The target is a bacterial protein containing an RNA polymerase sigma-70 region 4 domain, and the sequence used may cover only part of it.

Target sequence: MDEKQFQLLMEELTKIRNLLILNASKVGATSPEISKTINVSDSRVRQILTATGGKKKKALPNNQEPGN

Starting nanobody: EVQLVESGGGLVQPGGSLRLSCAASGFIISLATIAWFRQAPGKEREGVSGIDNQIGTTYYADSVKGRFTISSDNAKNTVYLQMNSLRPEDTAVYYCARAHSEDDVDPLSDDKGYWGKGTLVTVSS

In silico complex, binder last:
Amino acid sequence: MDEKQFQLLMEELTKIRNLLILNASKVGATSPEISKTINVSDSRVRQILTATGGKKKKALPNNQEPGN
Amino acid sequence: EVQLVESGGGLVQPGGSLRLSCAASGFIISLATIAWFRQAPGKEREGVSGIDNQIGTTYYADSVKGRFTISSDNAKNTVYLQMNSLRPEDTAVYYCARAHSEDDVDPLSDDKGYWGKGTLVTVSS
């Protein structure tokens, strides 16, 4: 793998990691929990969540509760 | 082996434009935070603009907002600072710097891990 291919791979892996951070947050993991899991500072996790749209627009509405 | 090499400085008239380049080697800029700082004679070094390439966020000091634009060319491993509407108070040595790691969440803090040697910008009539 040449240096350009390695750079492209690392870019894609980082996008995947950051998507997983966002998903973990949306299902209820706290920033400190994510920080401990991936060994990235709590401040950086919060910064990533803010940049990727940390507001949850699709939280479950009260009138759409999961089926019993 | 980490190096940052600034270029593009020079003498311009007020209202003019310059584009500074920061060529990086020894690391991948697309995963790094890179920032421009400047130091005018007799003044403390101050943050000018930064780019968090990993998340695509850009930062600007209030004094340069709307006039300066930071960008990256990841294929060339180079960061640019486009400086428009230059003023005499923009006269300074401009430095390119890289954050210690992604845990450095303040791009314009002068606590950086690596620094270039600087390029002089003079804005004078």
């Amino acid at each position: 793998m040449d240096e350009k291919q390695f750079q492209l791979l690392m870019e894609e892996l980082t996008k995947i990691r950051n998507l997983l951070i966002l998903n973990a947050s949306k299902v209820g993991a706290t920033s400190p929990e994510i920080s401990k899991t991936i060994n990235v500072s709590d401040s950086r996790v919060r910064q990533i969540l803010t940049a990727t749209g940390g507001k949850k627009k699709k939280a479950l509405p009260n009138n759409q509760e999961p089926g019993n | 082996e980490v190096q940052l090499v600034e270029s593009g400085g020079g003498l311009v008239q007020p209202g003019g434009s310059l584009r500074l380049s920061c060529a990086a080697s020894g690391f991948i800029i697309s995963l790094a935070t890179i920032a421009w700082f400047r130091q005018a004679p007799g003044k403390e070094r101050e943050g000018v603009s930064g780019i968090d390439n990993q998340i695509g966020t850009t930062y600007y000091a209030d004094s340069v907002k709307g006039r300066f634009t930071i960008s990256s060319d990841n294929a060339k491993n180079t960061v640019y600072l486009q400086m428009n509407s230059l003023r005499p108070e923009d006269t300074a040595v401009y430095y390119c710097a890289r954050a210690h790691s992604e845990d450095d969440v303040d791009p314009l803090s002068d606590d950086k891990g690596y620094w270039g040697k600087g390029t002089l910008v003079t804005v004078s009539s």

Residues are numbered sequentially along each chain, not by an antibody scheme. All structures and binding outcomes here are computed, and none is measured in a laboratory.

The site is mostly helical. The binder's CDR1 lies against target F6, Q7, M10, E11 and T14. CDR2 reaches target T14, R17, N18, R44, Q47 and A51, while CDR3 meets target R17, S43, R44, Q47 and the loop residue S41. Each step changes the incumbent, the best binder so far, and is compared with it.

## Step 1: S30D+I55S

Predicted binding is greatly reduced by S30D+I55S, and no reliable pose emerges. In CDR1, S30 hydrogen-bonds to target E11, so aspartate there would bring like charges together. In CDR2, serine offers less nonpolar surface than I55 presents to target A51. Either change could be responsible, and neither is kept.

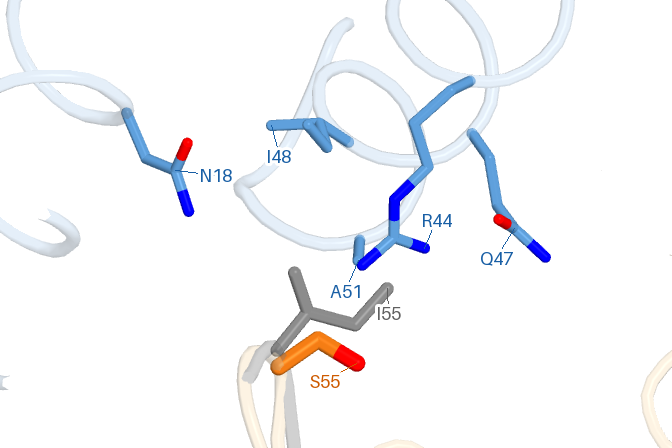
I55S overlaid on the earlier pose near target R44, Q47, I48 and A51, with the old side chain gray, the new one orange and target residues blue. The close-ups each come from a single predicted structure, whose polar contacts are dashed; the discussion ignores those that don't recur across predictions.

## Step 2: L31V+D52N

L31V+D52N is predicted to weaken binding sharply, leaving the complex unresolved. Binder L31 rests against target M10, E11 and T14, which the shorter valine may not reach. Asparagine keeps the shape of D52 in CDR2 but lacks the charge for its salt bridge to target R44. The incumbent stays.

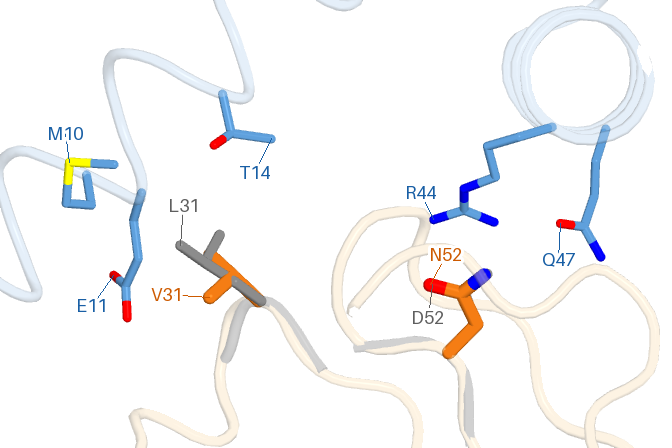
L31V+D52N overlaid on the earlier pose, with target M10, E11, T14, R44 and Q47.

## Step 3: D52V+I55F

With D52V+I55F, predicted affinity is far lower. The binder cannot be placed with confidence, so the reasons are inferred: valine cannot pair with target R44, and phenylalanine may be too bulky beside target A51. Both changes are dropped.

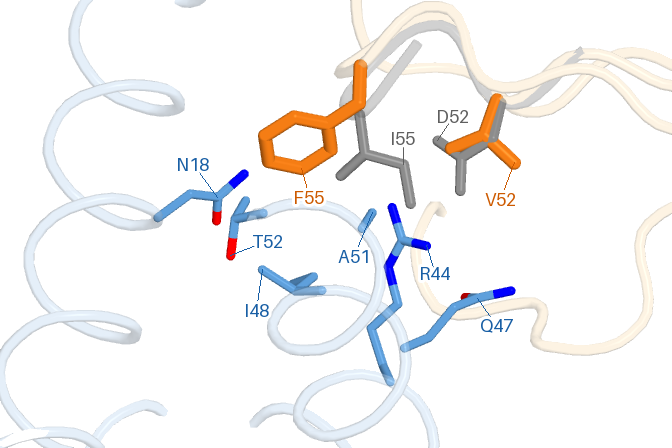
D52V+I55F overlaid on the earlier pose, with target R44, Q47, I48 and A51.

## Step 4: D103Y+V105N

The CDR3 pair D103Y+V105N is predicted to be very harmful and yields no dependable pose. D103 hydrogen-bonds to target S41, including its backbone, an arrangement a large ring may not reproduce. V105 lies against target S43, R44 and Q47, where a polar amide may pack less well. The incumbent is retained.

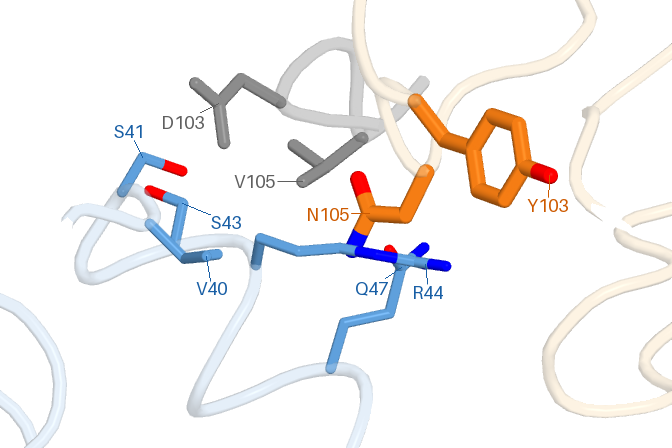
D103Y+V105N overlaid on the earlier pose, with target S41, S43, R44 and Q47.

## Step 5: D52H+D103N

D52H+D103N is predicted to diminish binding severely, with the pose left uncertain. The changes remove negative charges facing target R44 and S41. Both new residues can still form hydrogen bonds, which suggests that polarity alone is not enough at one or both positions. Neither is adopted.

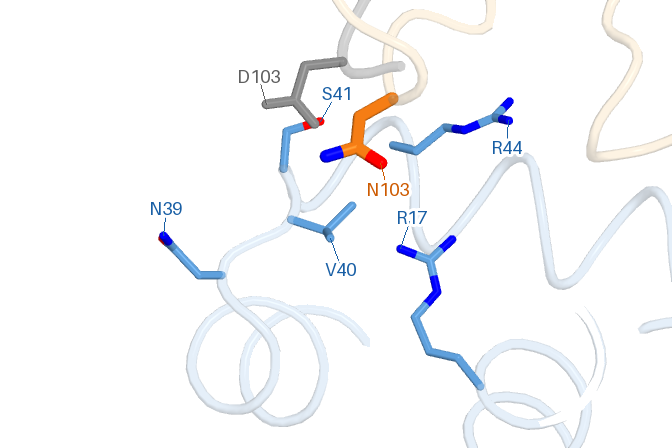
D103N overlaid on the earlier pose, with target R17, V40, S41 and R44.

## Step 6: I29V+D110G

Predicted binding is improved by I29V+D110G. Neither position, in CDR1 and CDR3 respectively, touches the target consistently before or after. Elsewhere, binder I28 gains packing against target M10, and D103 loses a hydrogen bond to target S41. The contacts do not clearly explain the gain, which may come from altered loop shape. This variant becomes the incumbent.

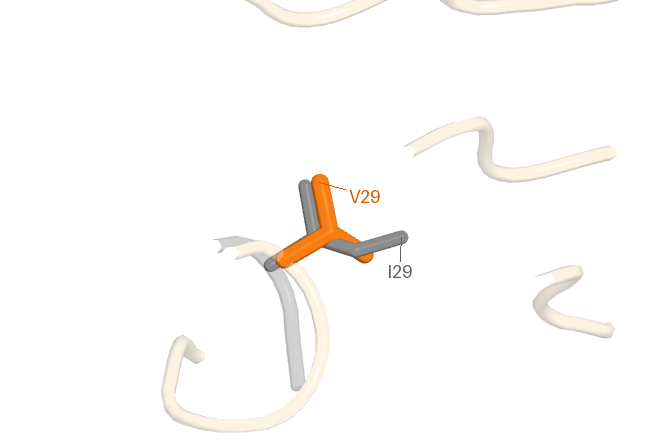
I29V with the earlier binder overlaid on the variant's pose, and no target residue near enough to draw.

## Step 7: S30G+Q54L

For S30G+Q54L, predicted affinity is much lower and no trustworthy pose is found. Glycine removes the hydroxyl that binds target E11. In CDR2, leucine might still pack against target T14, but it cannot replace the hydrogen bonds from Q54 to target R17 and N18. The pair is discarded.

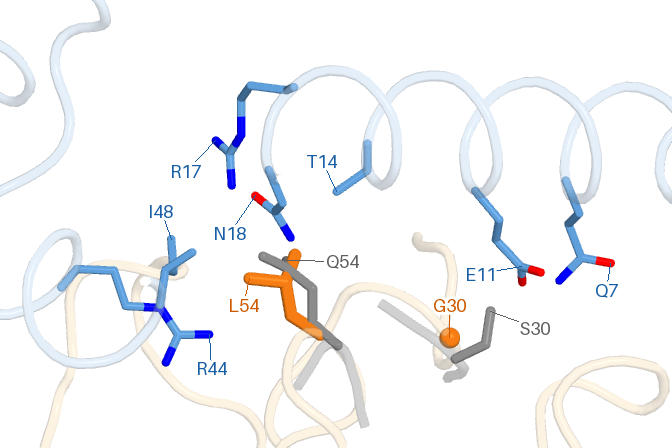
S30G+Q54L with target E11, T14, R17 and N18.

## Step 8: I28Q+V105Q

I28Q+V105Q is predicted to weaken binding greatly. Binder I28 packs against target Q7 and M10, whereas Q28 only grazes K4, L8 and E11. Likewise, Q105 merely brushes target S41 and S43, giving up the valine's fit against S43, R44 and Q47. Binder Y59 and N74 also lose hydrogen bonds to target Q47 and Q7, although D103 regains its bond to S41. Flexible polar side chains appear to be poor substitutes for this packing, and the incumbent stands.

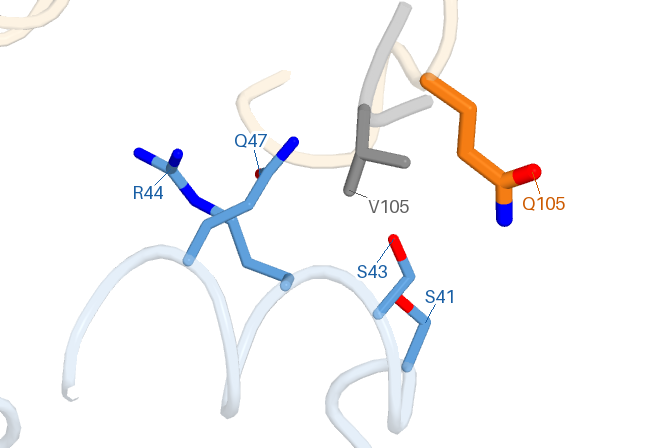
V105Q with target S41, S43, R44 and Q47.

## Step 9: I28F+I55V

I28F+I55V is predicted to boost binding. Position 28 moves from target Q7 and M10 to E3, F6 and Q7, placing an aromatic ring against the first helix. Position 55 shifts from target Q47, I48 and A51 to A51 and T52. Binder Q54 and D103 recover hydrogen bonds to target R44 and S41, while E102 loses its backbone bond to R44. Both positions stay hydrophobic and may simply fit better, though their contributions cannot be separated. Both changes are carried forward.

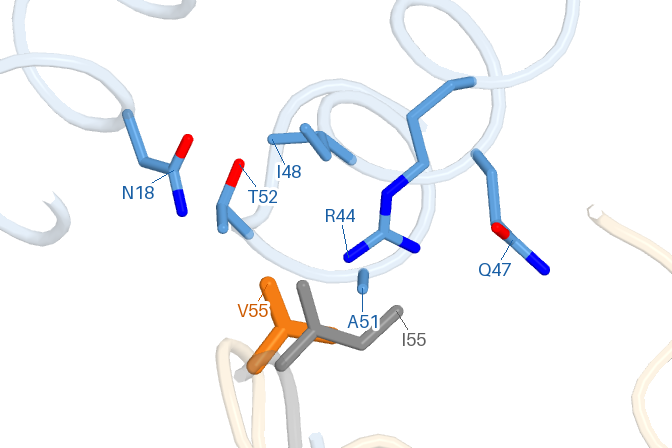
I55V with target Q47, I48, A51 and T52.

## Step 10: H100R+P107V

Predicted affinity is higher with H100R+P107V, both in CDR3. Position 100 has no stable target contact as either residue, and V107 adds only a light touch on target Q47. So small a difference does not explain the result, although replacing proline may let the loop settle more favorably. The variant takes over as incumbent.

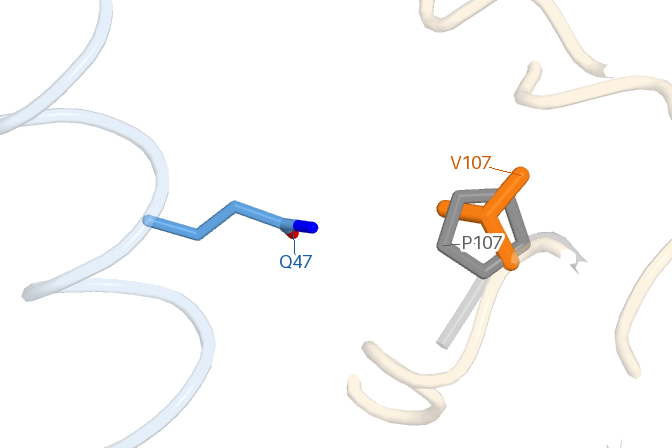
P107V with target Q47.

## Step 11: I34V+A99H

I34V+A99H is predicted to be strongly harmful. Neither position, in CDR1 and CDR3, holds a target contact in either form, yet binder Y59 loses its hydrogen bond to target Q47. The changes may disturb the packing that supports the loops, but the contacts leave the size of the loss unexplained. They are not kept.

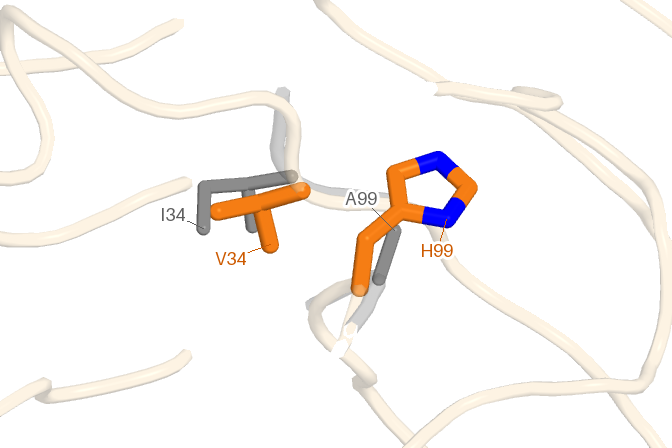
I34V+A99H, with no target residue near enough to draw.

## Step 12: A32Y+I34V

Under A32Y+I34V, predicted binding is much reduced. These CDR1 positions make no lasting target contact, but the pose shifts. Binder E102 loses its salt bridge to target R17 and its packing on R44, and Y59 releases target Q47. New contacts from binder V55, N74 and D103 to target I48, Q7 and R17, respectively, apparently fail to compensate. I34V is shared with the previous step but is never tested alone. The incumbent remains.

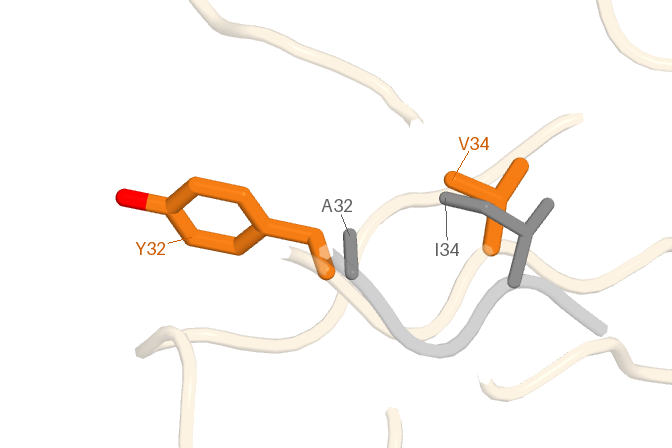
A32Y+I34V, with no target residue close enough to show.

## Step 13: Q54Y+V107T

Q54Y+V107T is predicted to diminish binding greatly and gives no credible pose. The amide of Q54 hydrogen-bonds to target R17, N18 and R44, a network that a bulky tyrosine is unlikely to match. Threonine makes position 107 more polar at its marginal contact with target Q47, and may also contribute. Both are set aside.

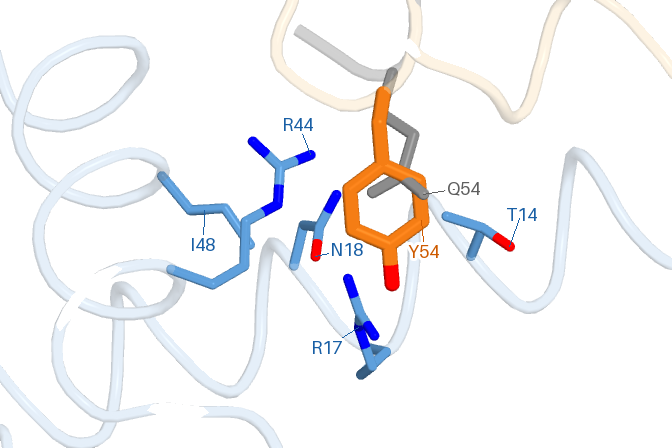
Q54Y overlaid on the earlier pose, with target T14, R17, N18 and R44.

## Step 14: S30T+E102K

Predicted affinity is far lower for S30T+E102K, and the binder's placement is uncertain. In CDR3, E102 forms salt bridges with target R17 and R44, so lysine would turn attraction into repulsion. That seems the likelier cause, although threonine's extra methyl group could crowd target E11. The incumbent is unchanged.

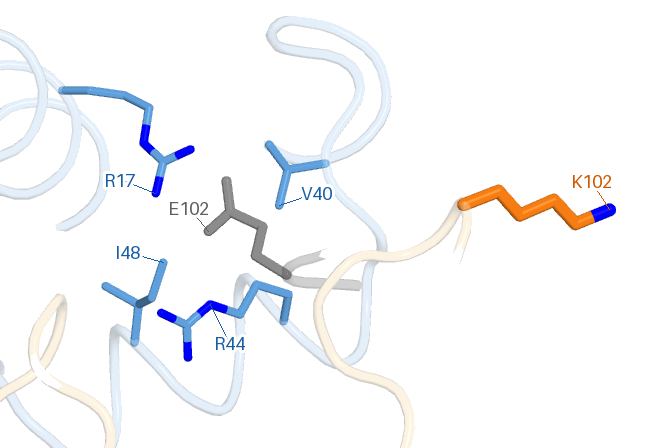
E102K overlaid on the earlier pose, with target R17, V40 and R44.

## Step 15: F28W+V107I

F28W+V107I is predicted to weaken binding substantially. W28 keeps target F6 and Q7 but trades E3 for M10, and I107 still only skims target Q47. Binder V55, E102 and D103 gain contacts with target I48, R44 and V40, respectively. However, the Q54 bond to target R44, the Y59 bond to Q47 and the E102 salt bridge to R17 all disappear. The larger side chains may push this polar network out of alignment, and neither is retained.

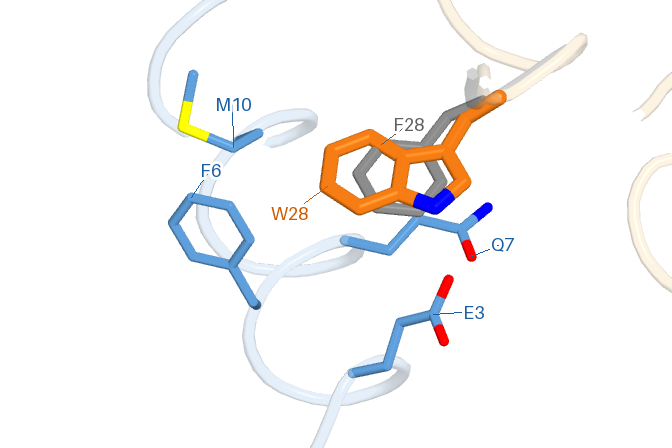
F28W with target E3, F6, Q7 and M10.

## Step 16: D52Y+Y59N

With the CDR2 pair D52Y+Y59N, predicted binding is sharply reduced. Y52 packs against target Q47 instead of forming a salt bridge with R44, and N59, probably too short, loses the hydrogen bond to Q47. Binder L31, Q54 and V55 also lose contacts with target T14, R44 and A51, respectively. Replacement contacts with target Q7, N18 and R44 do not appear to make up for this. The incumbent holds.

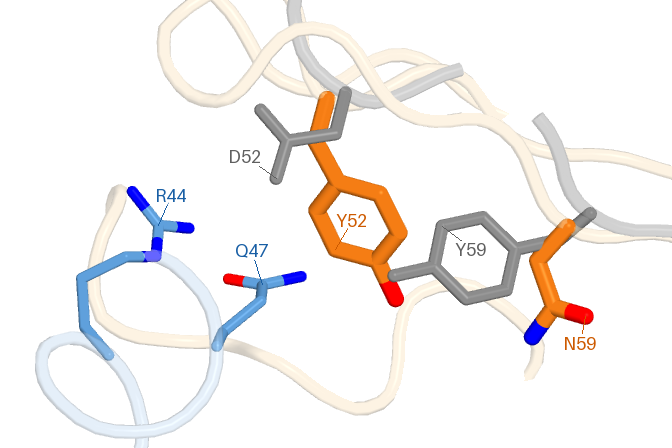
D52Y+Y59N with target R44 and Q47.

## Step 17: D52Q+V107Y

D52Q+V107Y is predicted to be highly harmful, and no pose is well supported. Like the earlier replacements of binder D52, glutamine removes the negative charge facing target R44. Tyrosine at 107 may also be too large near target Q47. Neither change goes forward.

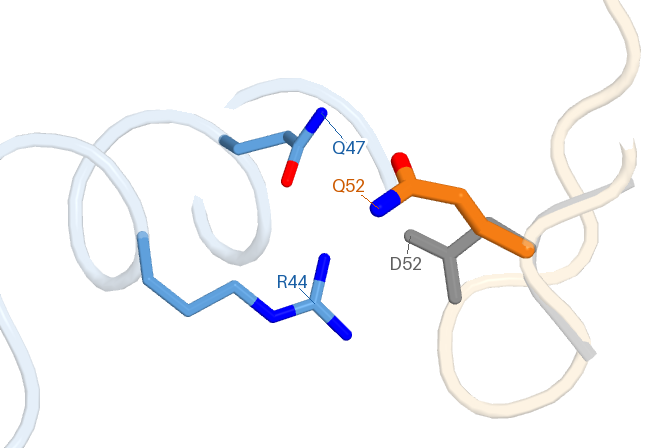
D52Q overlaid on the earlier pose, with target R44 and Q47.

## Step 18: F28Y+E102Q

Although chemically modest, F28Y+E102Q is predicted to diminish binding severely, leaving no reliable complex. Glutamine is about the size of E102 but cannot form its salt bridges to target R17 and R44. Tyrosine adds a hydroxyl to the ring lying against target E3, F6 and Q7, with an effect that is not isolated. The pair is rejected.

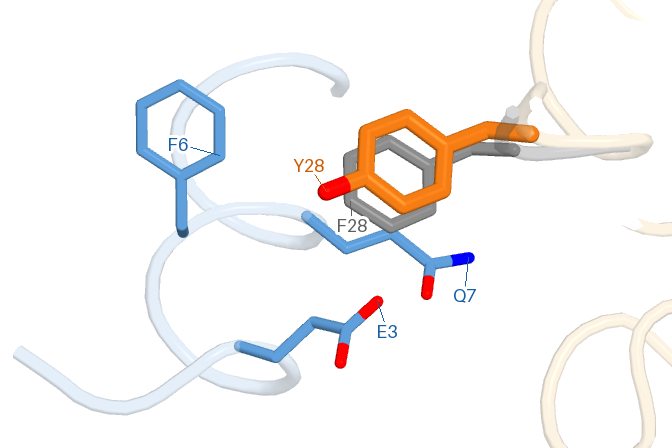
F28Y overlaid on the earlier pose, with target E3, F6 and Q7.

## Step 19: F28N+D52W

F28N+D52W makes predicted affinity much lower, with no convincing pose. Asparagine gives up the aromatic surface against target F6, and tryptophan puts a large neutral ring in place of the acid paired with target R44. Both plausibly contribute, and the incumbent is kept.

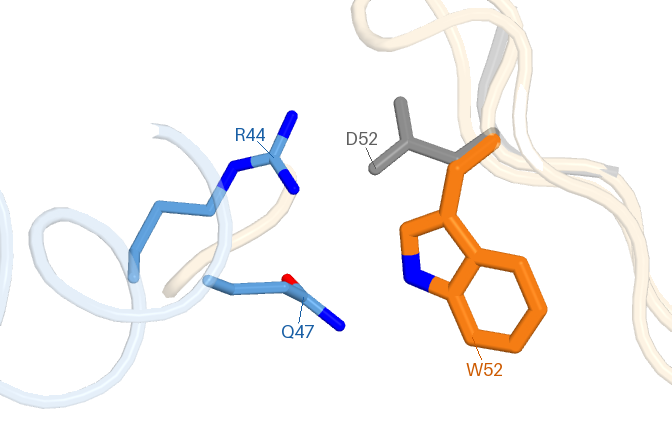
D52W overlaid on the earlier pose, with target R44 and Q47.

## The resulting design

The best design is the incumbent from step 10, carrying I28F+I29V+I55V+H100R+P107V+D110G. Its predicted binding is greatly improved over the start, and its interface is modelled with confidence.

Final nanobody: EVQLVESGGGLVQPGGSLRLSCAASGFFVSLATIAWFRQAPGKEREGVSGIDNQVGTTYYADSVKGRFTISSDNAKNTVYLQMNSLRPEDTAVYYCARARSEDDVDVLSGDKGYWGKGTLVTVSS

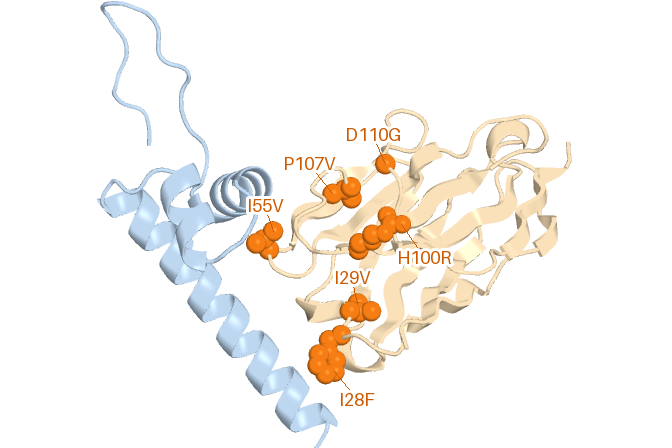
The final complex, with the target pale blue, the binder pale orange and side chains that differ from the start as orange spheres.

## What the predictions favor

Because changes come in pairs, preferences at single positions are inferences. The predictions favor acidic binder residues facing the target's arginines: D52 with R44, and E102 with R17 and R44. Around them, binder Q54 supplies an amide for target R17, N18 and R44, and Y59 a long hydrogen-bonding side chain for Q47. A small hydroxyl residue at 30 suits target E11, and aspartate at 103 suits the S41 backbone.

Nonpolar packing completes the interface, with binder F28 against target E3, F6 and Q7, L31 against M10, E11 and T14, V55 against A51 and T52, and V105 against S43, R44 and Q47. V29, R100, V107 and G110 accompany predicted gains with little or no direct contact.

The predictions argue against neutralizing or reversing the acids at binder 52, 102 and 103, replacing Q54, or putting polar residues at 28 and 105. They also disfavor extra bulk at 28, 55 and 107, and the tested changes at 32, 34 and 99, even though those last positions make no steady contact with the target.